The target was bacterial holo-[acyl-carrier-protein] synthase.

Target sequence: MVGIDIVDIARISGILERHGERFLGKVFTPREIDYARGRKKSMEQSLAGRFAAKEAFMKASGRRLAFTDIEVLSQAGRPFIMFRGNRYDEVSISHEKSYAVSVVIRKDVKKGDI

Starting nanobody, numbered sequentially along the chain: QVQLVETGGGLVQAGGSLRLSCAASGNIDSIFIMGWFRQAPGKQRELVAAIDIVERGHYADSVKGRFTISRDNTKGSVYLQMNSLKPEDTAVYYCAADDDIYSGEDFKYWGRGTQVTVSS

Folding the sequences together gives this model.
């Protein structure tokens, strides 16, 4: 199953201005927040990419999931997702000017994975 | 607490338009999402439109292309522009808000509703 999502980075920036830590805690895990705050370019860009990856993962899963159950991490510059103790490496995130986009592939087997 | 007040309801002929407004007061900084529901006599209340955390609009199939939800960036106000109205759109319309990023159709705060009547 393939999921894709695109996010306007300025919307993430606006939410951070209005809600700050409440927004971060509702969407991101502590590790994701720490990682984003350590980035040099822009924290908002990193957060937008991870938001898009979580949405893409939900779309690839065919159901809504809790945002904090989907953890988007990076290893050697490559994103991956941790969800319920499983690792998913078929994740890509890109940024262009004002937008972040993510594609996620889940190789879900038939009904048995449900 | 958050209190929601709807305005803009009324009587309109089929094919006409109305714009509903919802003003929020109280602890409005706590609100993440807002939406509009409706309930016709003898029917269950149904979601009409909602704005998610990234301000994307989501619509019931019955209103797609005719209704537009929008939000005021500076206030927690939400609006519903209703075009090409049909008699089956006749209902009490409720503004709703929630302090979580996802609530499905189980919002925490509700307005008292405003009547919309579409005549033939």
């Amino acid at each position: 199953m393939v999921g894709i999502d695109i996010v306007d980075i300025a919307r993430i920036s606006g939410i951070l201005e209005r809600h700050g830590e409440r927004f971060l805690g509702k969407v991101f895990t502590p590790r994701e927040i720490d990682y984003a705050r350590g980035r040099k370019k822009s924290m908002e860009q990193s957060l937008a990419g991870r938001f898009a990856a979580k949405e893409a993962f939900m779309k690839a899963s065919g159901r809504r999931l809790a945002f904090t159950d989907i953890e988007v991490l990076s290893q050697a510059g490559r994103p991956f997702i941790m969800f319920r103790g499983n690792r998913y490496d078929e994740v890509s995130i890109s940024h262009e000017k004002s937008y972040a986009v993510s594609v996620v592939i889940r190789k879900d087997v038939k009904k048995g994975d449900i | 607490q958050v209190q929601l007040v709807e305005t803009g309801g009324g009587l309109v002929q089929a094919g006409g338009s109305l714009r509903l407004s919802c003003a929020a007061s109280g602890n409005i900084d706590s609100i993440f999402i807002m939406g509009w529901f409706r309930q016709a006599p003898g029917k269950q209340r149904e979601l009409v439109a909602a704005i998610d955390i990234v301000e994307r609009g989501h619509y019931a199939d019955s209103v797609k292309g005719r209704f537009t939800i929008s939000r005021d960036n500076t206030k927690g106000s939400v609006y519903l522009q209703m075009n090409s109205l049909k008699p089956e759109d006749t209902a009490v319309y409720y503004c709703a808000a929630d302090d979580d990023i996802y609530s499905g159709e189980d919002f925490k705060y509700w307005g008292r509703g405003t009547q919309v009547t579409v005549s033939s």

All structures and effects on binding described here were predicted by a computer model, and none was measured.

## Mutant 1: E55L

The starting nanobody served as the template, the best design so far against which a mutant was judged. E55L put leucine in place of its CDR2 residue Glu55, which formed salt bridges with the target's Arg11 and Arg18 and a backbone hydrogen bond to Arg11. In this variant, the binder's predicted hold on the target was weaker, and the change was dropped.

The model could not place the mutant reliably. Leucine cannot pair with arginine's positive charge, so the loss of the salt bridges was the likely cause.

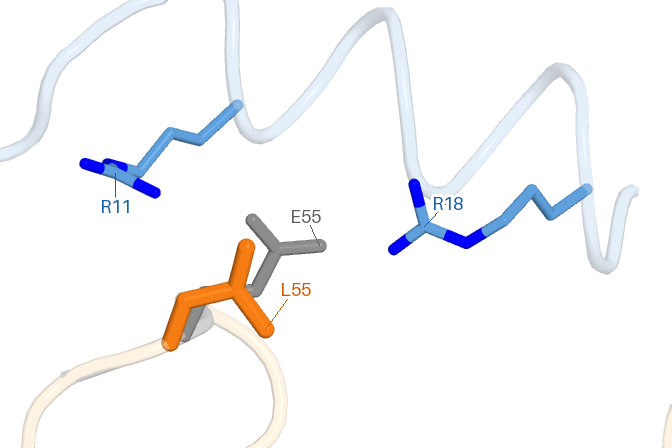
E55L, with the old side chain in gray, the new one in orange and the target's Arg11 and Arg18 in blue. Dashes in these pictures mark polar contacts in a single prediction; the discussion ignores those that don't recur across predictions.

## Mutant 2: D100G

In CDR3, D100G removed the side chain of Asp100, which formed a salt bridge with the target's Lys26. The model reported essentially unaltered binding, so the template kept its aspartate.

Gly100 only grazed the target's Arg64, and the binder shifted. Its Phe32 left the target's His19 and Arg22 and met Phe67, while its Asp29 gained a salt bridge to Arg22. The new contacts may have offset those lost.

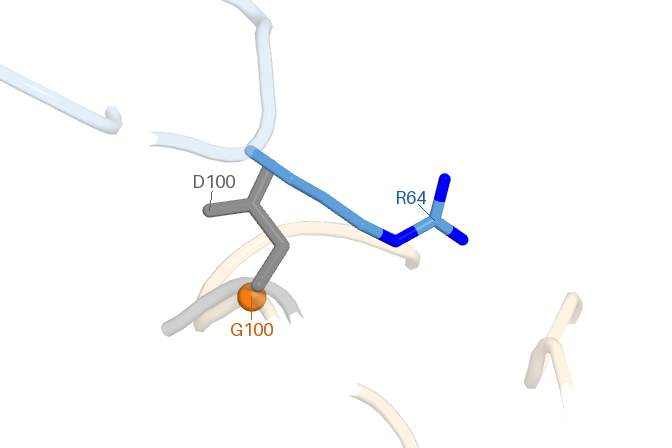
D100G near the target's Arg64, with the old binder laid onto the new pose.

## Mutant 3: F32D

Phe32 in CDR1 rested against the target's His19, Arg22, Phe23 and Lys26, and F32D exchanged its ring for a short acid. The mutant was expected to bind less avidly than the template and was set aside.

No dependable pose emerged. Although an acid might seem suited to the nearby positive charges, this patch probably favored a ring that could cover Phe23 and the hydrocarbon stems of Arg22 and Lys26.

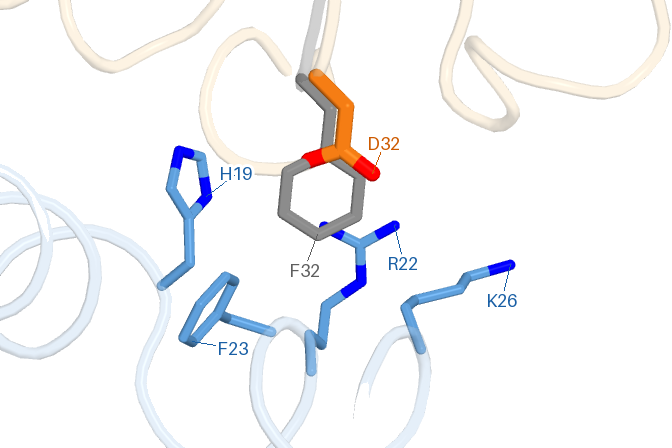
F32D laid onto the earlier pose, beside the target's His19, Arg22, Phe23 and Lys26.

## Mutant 4: R56Y

R56Y replaced Arg56 in CDR2, which made a salt bridge with the target's Asp5 and a hydrogen bond to the backbone of Ile6. In the model, the change seemed unfavorable to binding, and it was not kept.

The mutant's position on the target was uncertain. Tyrosine can donate a hydrogen bond, but it has no positive charge to offer Asp5, which may explain the setback.

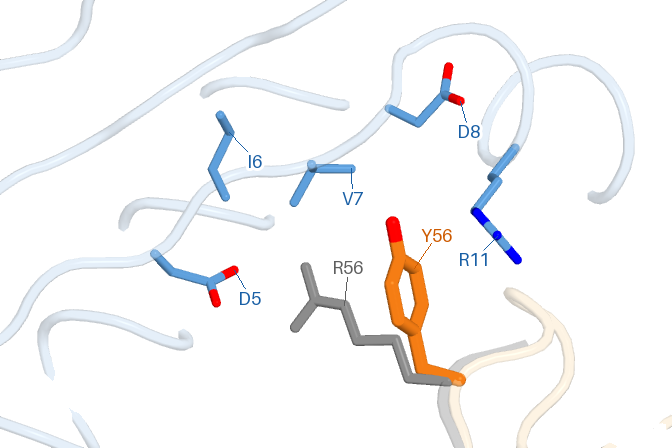
R56Y laid onto the earlier pose, with the target's Asp5, Ile6, Val7, Asp8 and Arg11.

## Mutant 5: V54M

Val54 in CDR2 touched the target's Phe51 and made a backbone hydrogen bond to Arg11. V54M lengthened this side chain while keeping it nonpolar. The binder's computed hold was stronger, and the mutant became the template.

Met54 lay against the target's Arg11, Ile12, Ile15 and Phe51, apparently filling hydrophobic space beyond valine's reach. Elsewhere, the binder's Ile53 traded the target's Phe51 for His19, and its His58 and Tyr102 gained contacts with the target's Arg64 and Leu65, respectively.

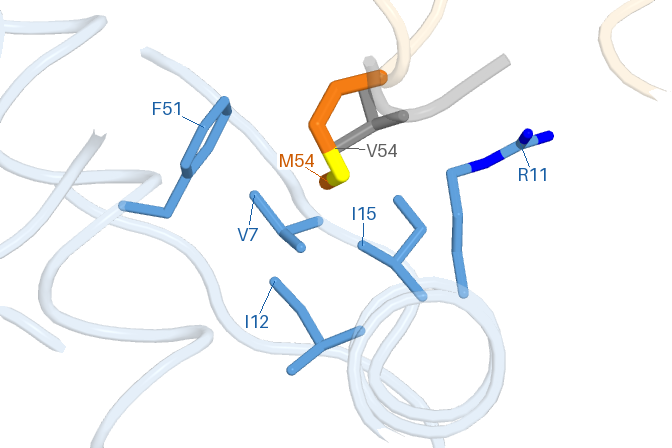
V54M among the target's Val7, Arg11, Ile12, Ile15 and Phe51.

## Mutant 6: F32L

F32L put a smaller nonpolar side chain where the binder's Phe32 met the target's His19, Arg22, Phe23 and Lys26. The model's output was severely impaired binding, so phenylalanine stayed.

There was no trustworthy pose to inspect. The result suggested that hydrophobicity alone was insufficient here, and that the size or flat face of the ring mattered.

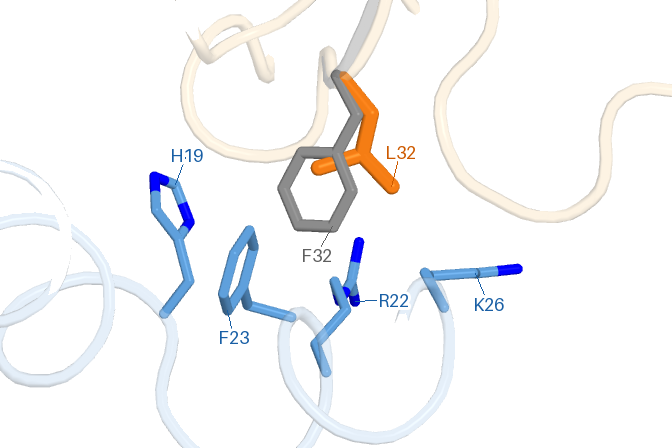
F32L laid onto the earlier pose, with the target's His19, Arg22, Phe23 and Lys26.

## Mutant 7: I101F

Ile101 in CDR3 sat against the target's Lys26, Val27 and Phe67, and I101F made it aromatic. This mutant was predicted to bind about as well as the template and was not adopted.

Phe101 kept Val27 and Phe67 but exchanged Lys26 for the target's Phe23. The ring seemed to redistribute the packing without improving it.

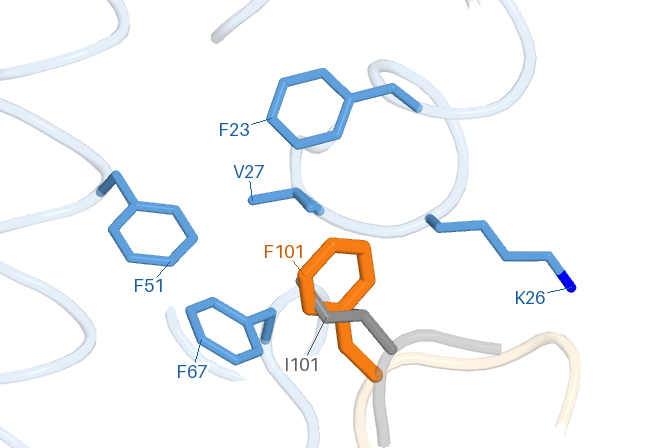
I101F beside the target's Phe23, Lys26, Val27, Phe51 and Phe67.

## Mutant 8: D100T

D100T placed a neutral, branched threonine at Asp100, which in this template leaned on the target's Lys26. The change appeared to work against predicted binding and was discarded.

Thr100 made no consistent contact with the target. The binder's Ile101 also lost Lys26, although its Asp99 gained a backbone hydrogen bond there. Threonine may have removed a useful charge without giving the loop glycine's freedom to adjust.

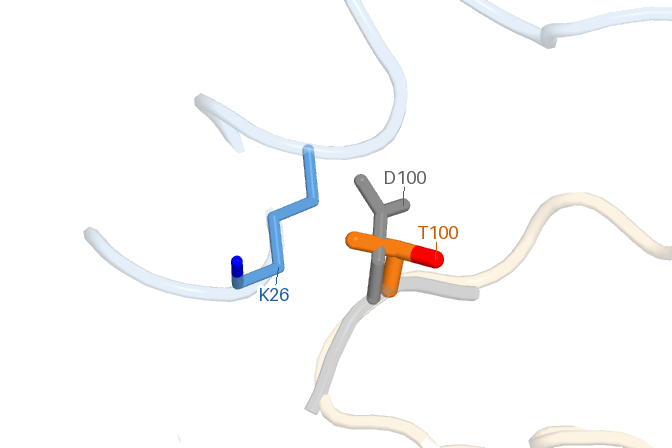
D100T next to the target's Lys26.

## Mutant 9: D100M

D100M replaced the same aspartate beside the target's Lys26 with a long, flexible methionine. In this variant, the modelled hold on the target was far weaker, and Asp100 remained.

The model did not settle on a convincing pose. One reading was that an uncharged side chain was a burden next to this lysine, and more so as it grew larger.

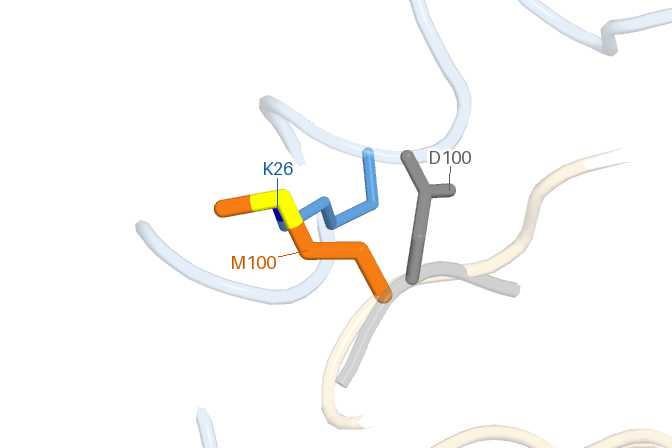
D100M laid onto the earlier pose, near the target's Lys26.

## Mutant 10: Y102F

Tyr102 in CDR3 lay along the target loop formed by Arg64, Leu65 and Ala66. Y102F removed only its hydroxyl group. The calculation indicated impaired binding, so the template kept tyrosine.

Phe102 touched the same loop residues, leaving no local explanation. Farther away, the binder's Met54 lost the target's Ile12 and Ile15, and its Ile53 lost His19, so the cost may have come from poorer seating of CDR2.

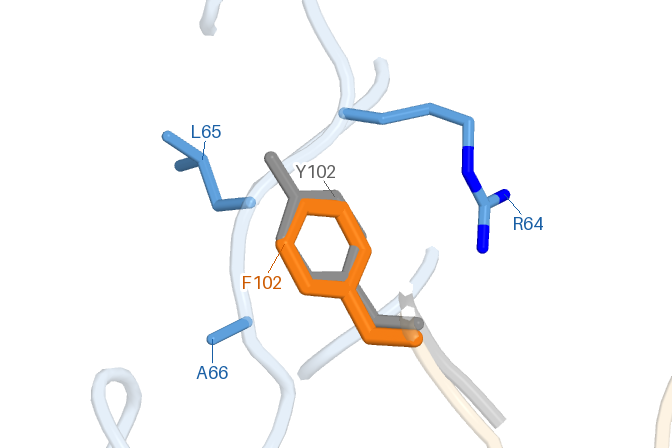
Y102F against the target's Arg64, Leu65 and Ala66.

## Mutant 11: I101M

I101M swapped the branched Ile101, in contact with the target's Lys26, Val27 and Phe67, for an unbranched methionine. The mutant was expected to bind more avidly than the template and replaced it, giving V54M+I101M.

Met101 had the same partners, so the gain had no obvious source in its contacts, though a flexible chain may have fitted them more comfortably. The binder's Asp100 lost contact with Lys26, and its Asp52 no longer sat close to the like-charged Glu55 of the target. That separation had also occurred with I101F, without a net benefit.

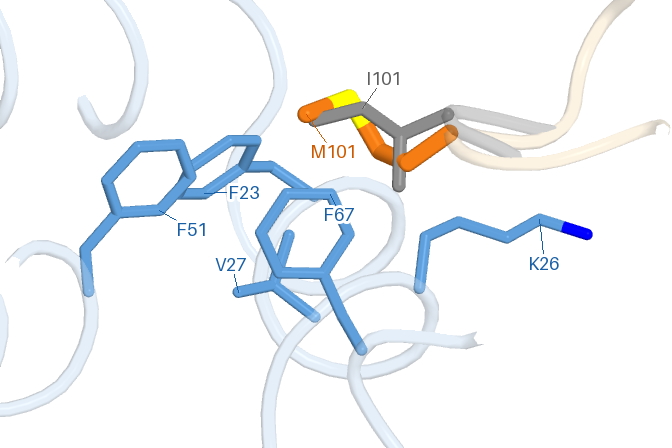
I101M among the target's Phe23, Lys26, Val27, Phe51 and Phe67.

## Mutant 12: F32L

F32L was now made in the V54M+I101M template, where Phe32 still touched the target's His19, Arg22, Phe23 and Lys26. The prediction was unfavorable to binding, and the change was left out.

This time the contacts could be read, and Leu32 retained only Lys26. That supported the idea that leucine could not span the surface covered by the ring.

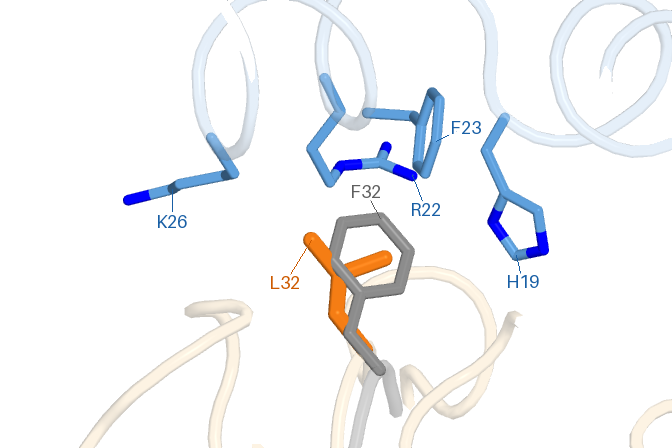
F32L beside the target's His19, Arg22, Phe23 and Lys26.

## Mutant 13: S30P

Ser30 in CDR1 made only glancing contact with the target's Arg22, and S30P turned it into proline. The binder's predicted hold was much weaker, so serine was retained.

Pro30 itself pressed against the target's His19, Arg22 and Phe23, but the binder moved. Its Phe32 lost His19 and Arg22, and its Ile53 lost Phe23. Proline restricts the backbone, and it probably won its own contacts at the expense of more valuable ones.

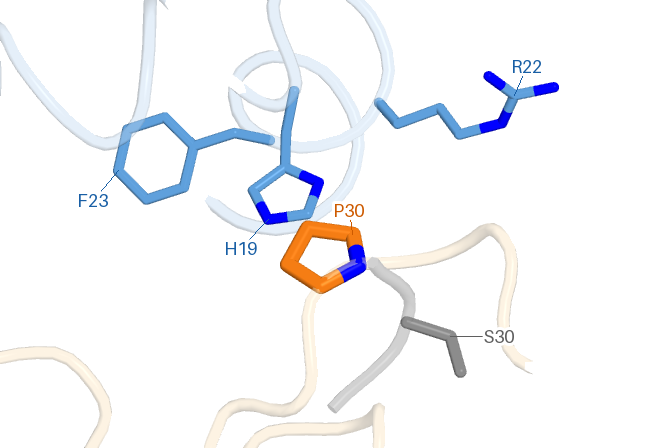
S30P with the target's His19, Arg22 and Phe23, the old binder laid onto the new pose.

## Mutant 14: S30T

S30T added a methyl group to the same serine at the edge of the target's Arg22. The model returned roughly unchanged binding, and the template stood.

Thr30 only brushed Arg22, as serine had, while the binder's Met101 picked up the target's Phe23. Either small polar residue seemed acceptable at this peripheral site.

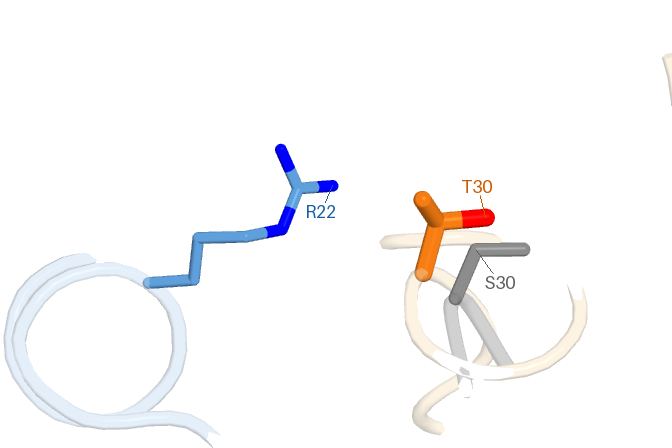
S30T near the target's Arg22.

## Mutant 15: F32D

F32D brought aspartate into the V54M+I101M template, replacing the ring that lay on the target's His19, Arg22, Phe23 and Lys26. The mutant was predicted to bind far less avidly and was rejected.

It could not be positioned with confidence. The methionines in CDR2 and CDR3 apparently could not compensate for losing the aromatic contact in CDR1.

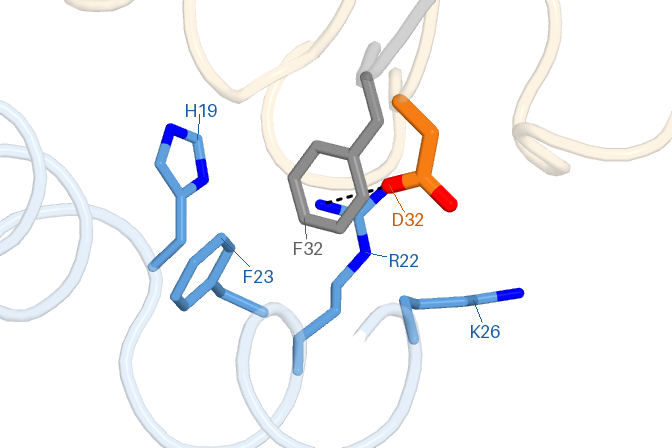
F32D with the target's His19, Arg22, Phe23 and Lys26.

## Mutant 16: M54Y

Met54 was by now nestled among the target's Arg11, Ile12, Ile15, Phe23 and Phe51, and M54Y introduced a tyrosine there. The change seemed inconsequential for computed binding, so methionine stayed.

Tyr54 kept most of that packing, traded the target's Phe23 for Val7, and formed hydrogen bonds to the backbone of Asp8 and, through its own backbone, to Arg11. However, the binder's Glu55 lost its salt bridge to Arg11. Its Arg56 let go of the target's Ile6 and Phe51 while pairing with the target's Glu55. These gains and losses plausibly cancelled.

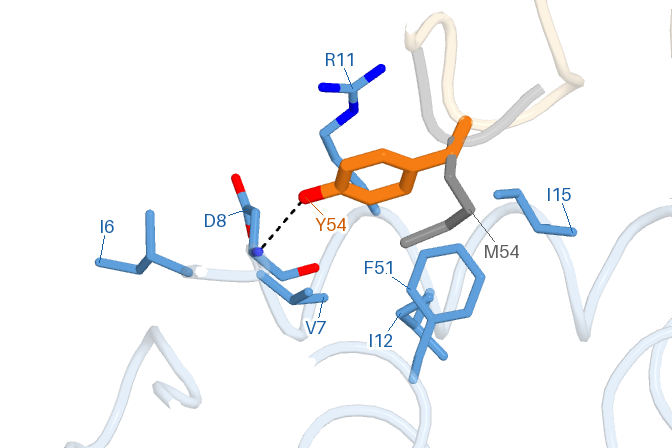
M54Y among the target's Ile6, Val7, Asp8, Arg11, Ile12, Ile15 and Phe51.

## Mutant 17: D52N

Asp52 in CDR2 only skimmed the target's Arg64 and Phe67. D52N removed its charge while nearly preserving its shape. In this variant, the predicted hold on the target was stronger, and the template became D52N+V54M+I101M.

Asn52 made light contact with the target's Glu55, Arg64 and Phe67, and the binder's Met101 gained Phe23. A neutral amide was probably easier than an acid to accommodate near the target's Glu55, since charges can repel without touching.

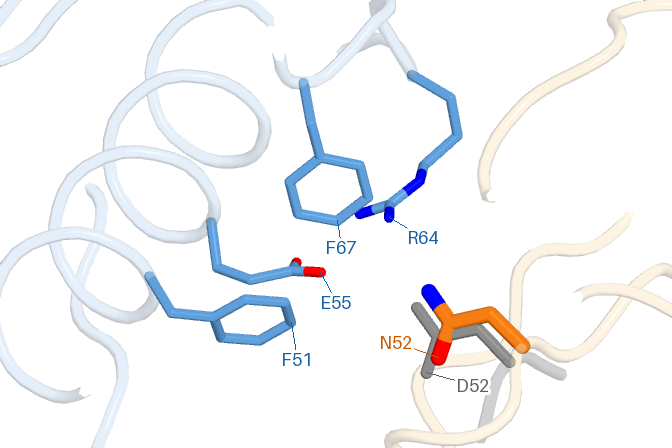
D52N near the target's Phe51, Glu55, Arg64 and Phe67.

## Mutant 18: D99N

D99N made the same acid-to-amide swap in CDR3, where Asp99 formed a backbone hydrogen bond to the target's Lys26. The mutant was expected to bind much as the template did and was not carried forward.

Asn99 barely reached Lys26, and the binder's Met101 lost contact with that lysine. The charge at position 99 appeared to matter little overall.

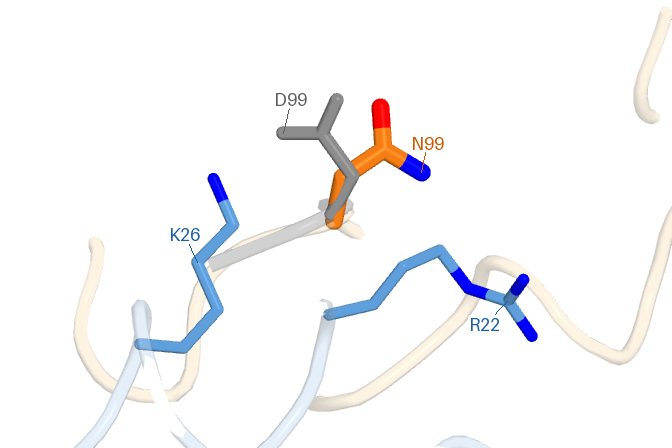
D99N beside the target's Arg22 and Lys26.

## Mutant 19: M101F

M101F put a ring in place of Met101, which touched the target's Phe23, Lys26, Val27 and Phe67. In the model, this change seemed detrimental to binding, and methionine was kept.

Phe101 reached the target's Phe51 but gave up Lys26, while the binder's Ile53 and Met54 both lost Phe23. The rigid ring may have disturbed packing shared with CDR2. This agreed with the earlier predictions, in which phenylalanine matched isoleucine and methionine surpassed it.

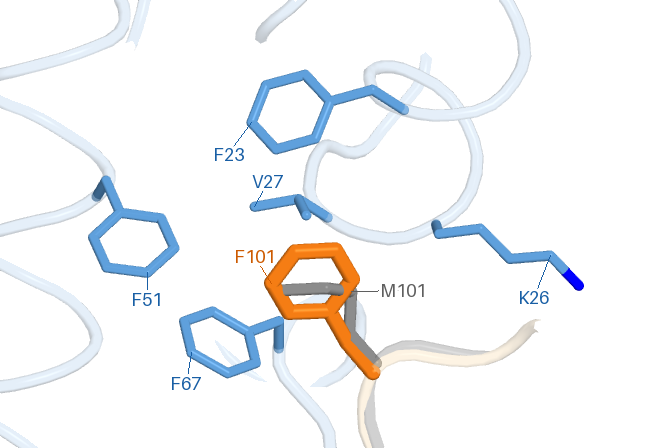
M101F among the target's Phe23, Lys26, Val27, Phe51 and Phe67.

## What the predictions favored

The best design was D52N+V54M+I101M. It was predicted to bind far better than the starting nanobody, although confidence in its modelled interface was only moderate.

Final sequence: QVQLVETGGGLVQAGGSLRLSCAASGNIDSIFIMGWFRQAPGKQRELVAAINIMERGHYADSVKGRFTISRDNTKGSVYLQMNSLKPEDTAVYYCAADDDMYSGEDFKYWGRGTQVTVSS

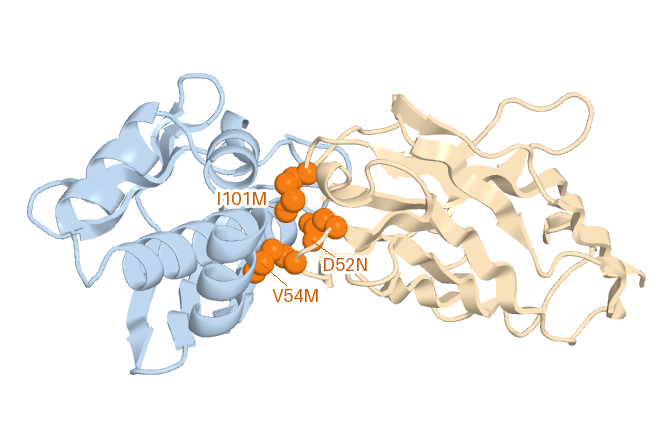
The final complex, with the target in pale blue, the binder in pale orange and the side chains changed by D52N+V54M+I101M as orange spheres.

The predictions favored a binder that covered the nonpolar surface of the target's helices with well-fitted side chains. Binder position 32 did best with phenylalanine against the target's His19, Arg22, Phe23 and Lys26. Position 54 benefited from a side chain large enough to reach the target's Ile12 and Ile15, with methionine and tyrosine doing about equally well. At position 101, flexible methionine suited the surface around the target's Val27 and Phe67 better than isoleucine or phenylalanine.

Around that core, the model preferred complementary charges: the binder's Glu55 facing the target's Arg11, its Arg56 facing Asp5, and its Asp100 near Lys26, though glycine was tolerated at 100 in the starting design. It also favored neutral asparagine at binder position 52, near the target's Glu55, and tyrosine at 102, along the target loop from Arg64 to Ala66.

The changes to avoid, by these predictions, were leucine or aspartate at binder position 32, uncharged replacements such as leucine at 55 or tyrosine at 56, threonine or methionine at 100, loss of the hydroxyl at 102, and proline at 30, where a small polar residue was enough.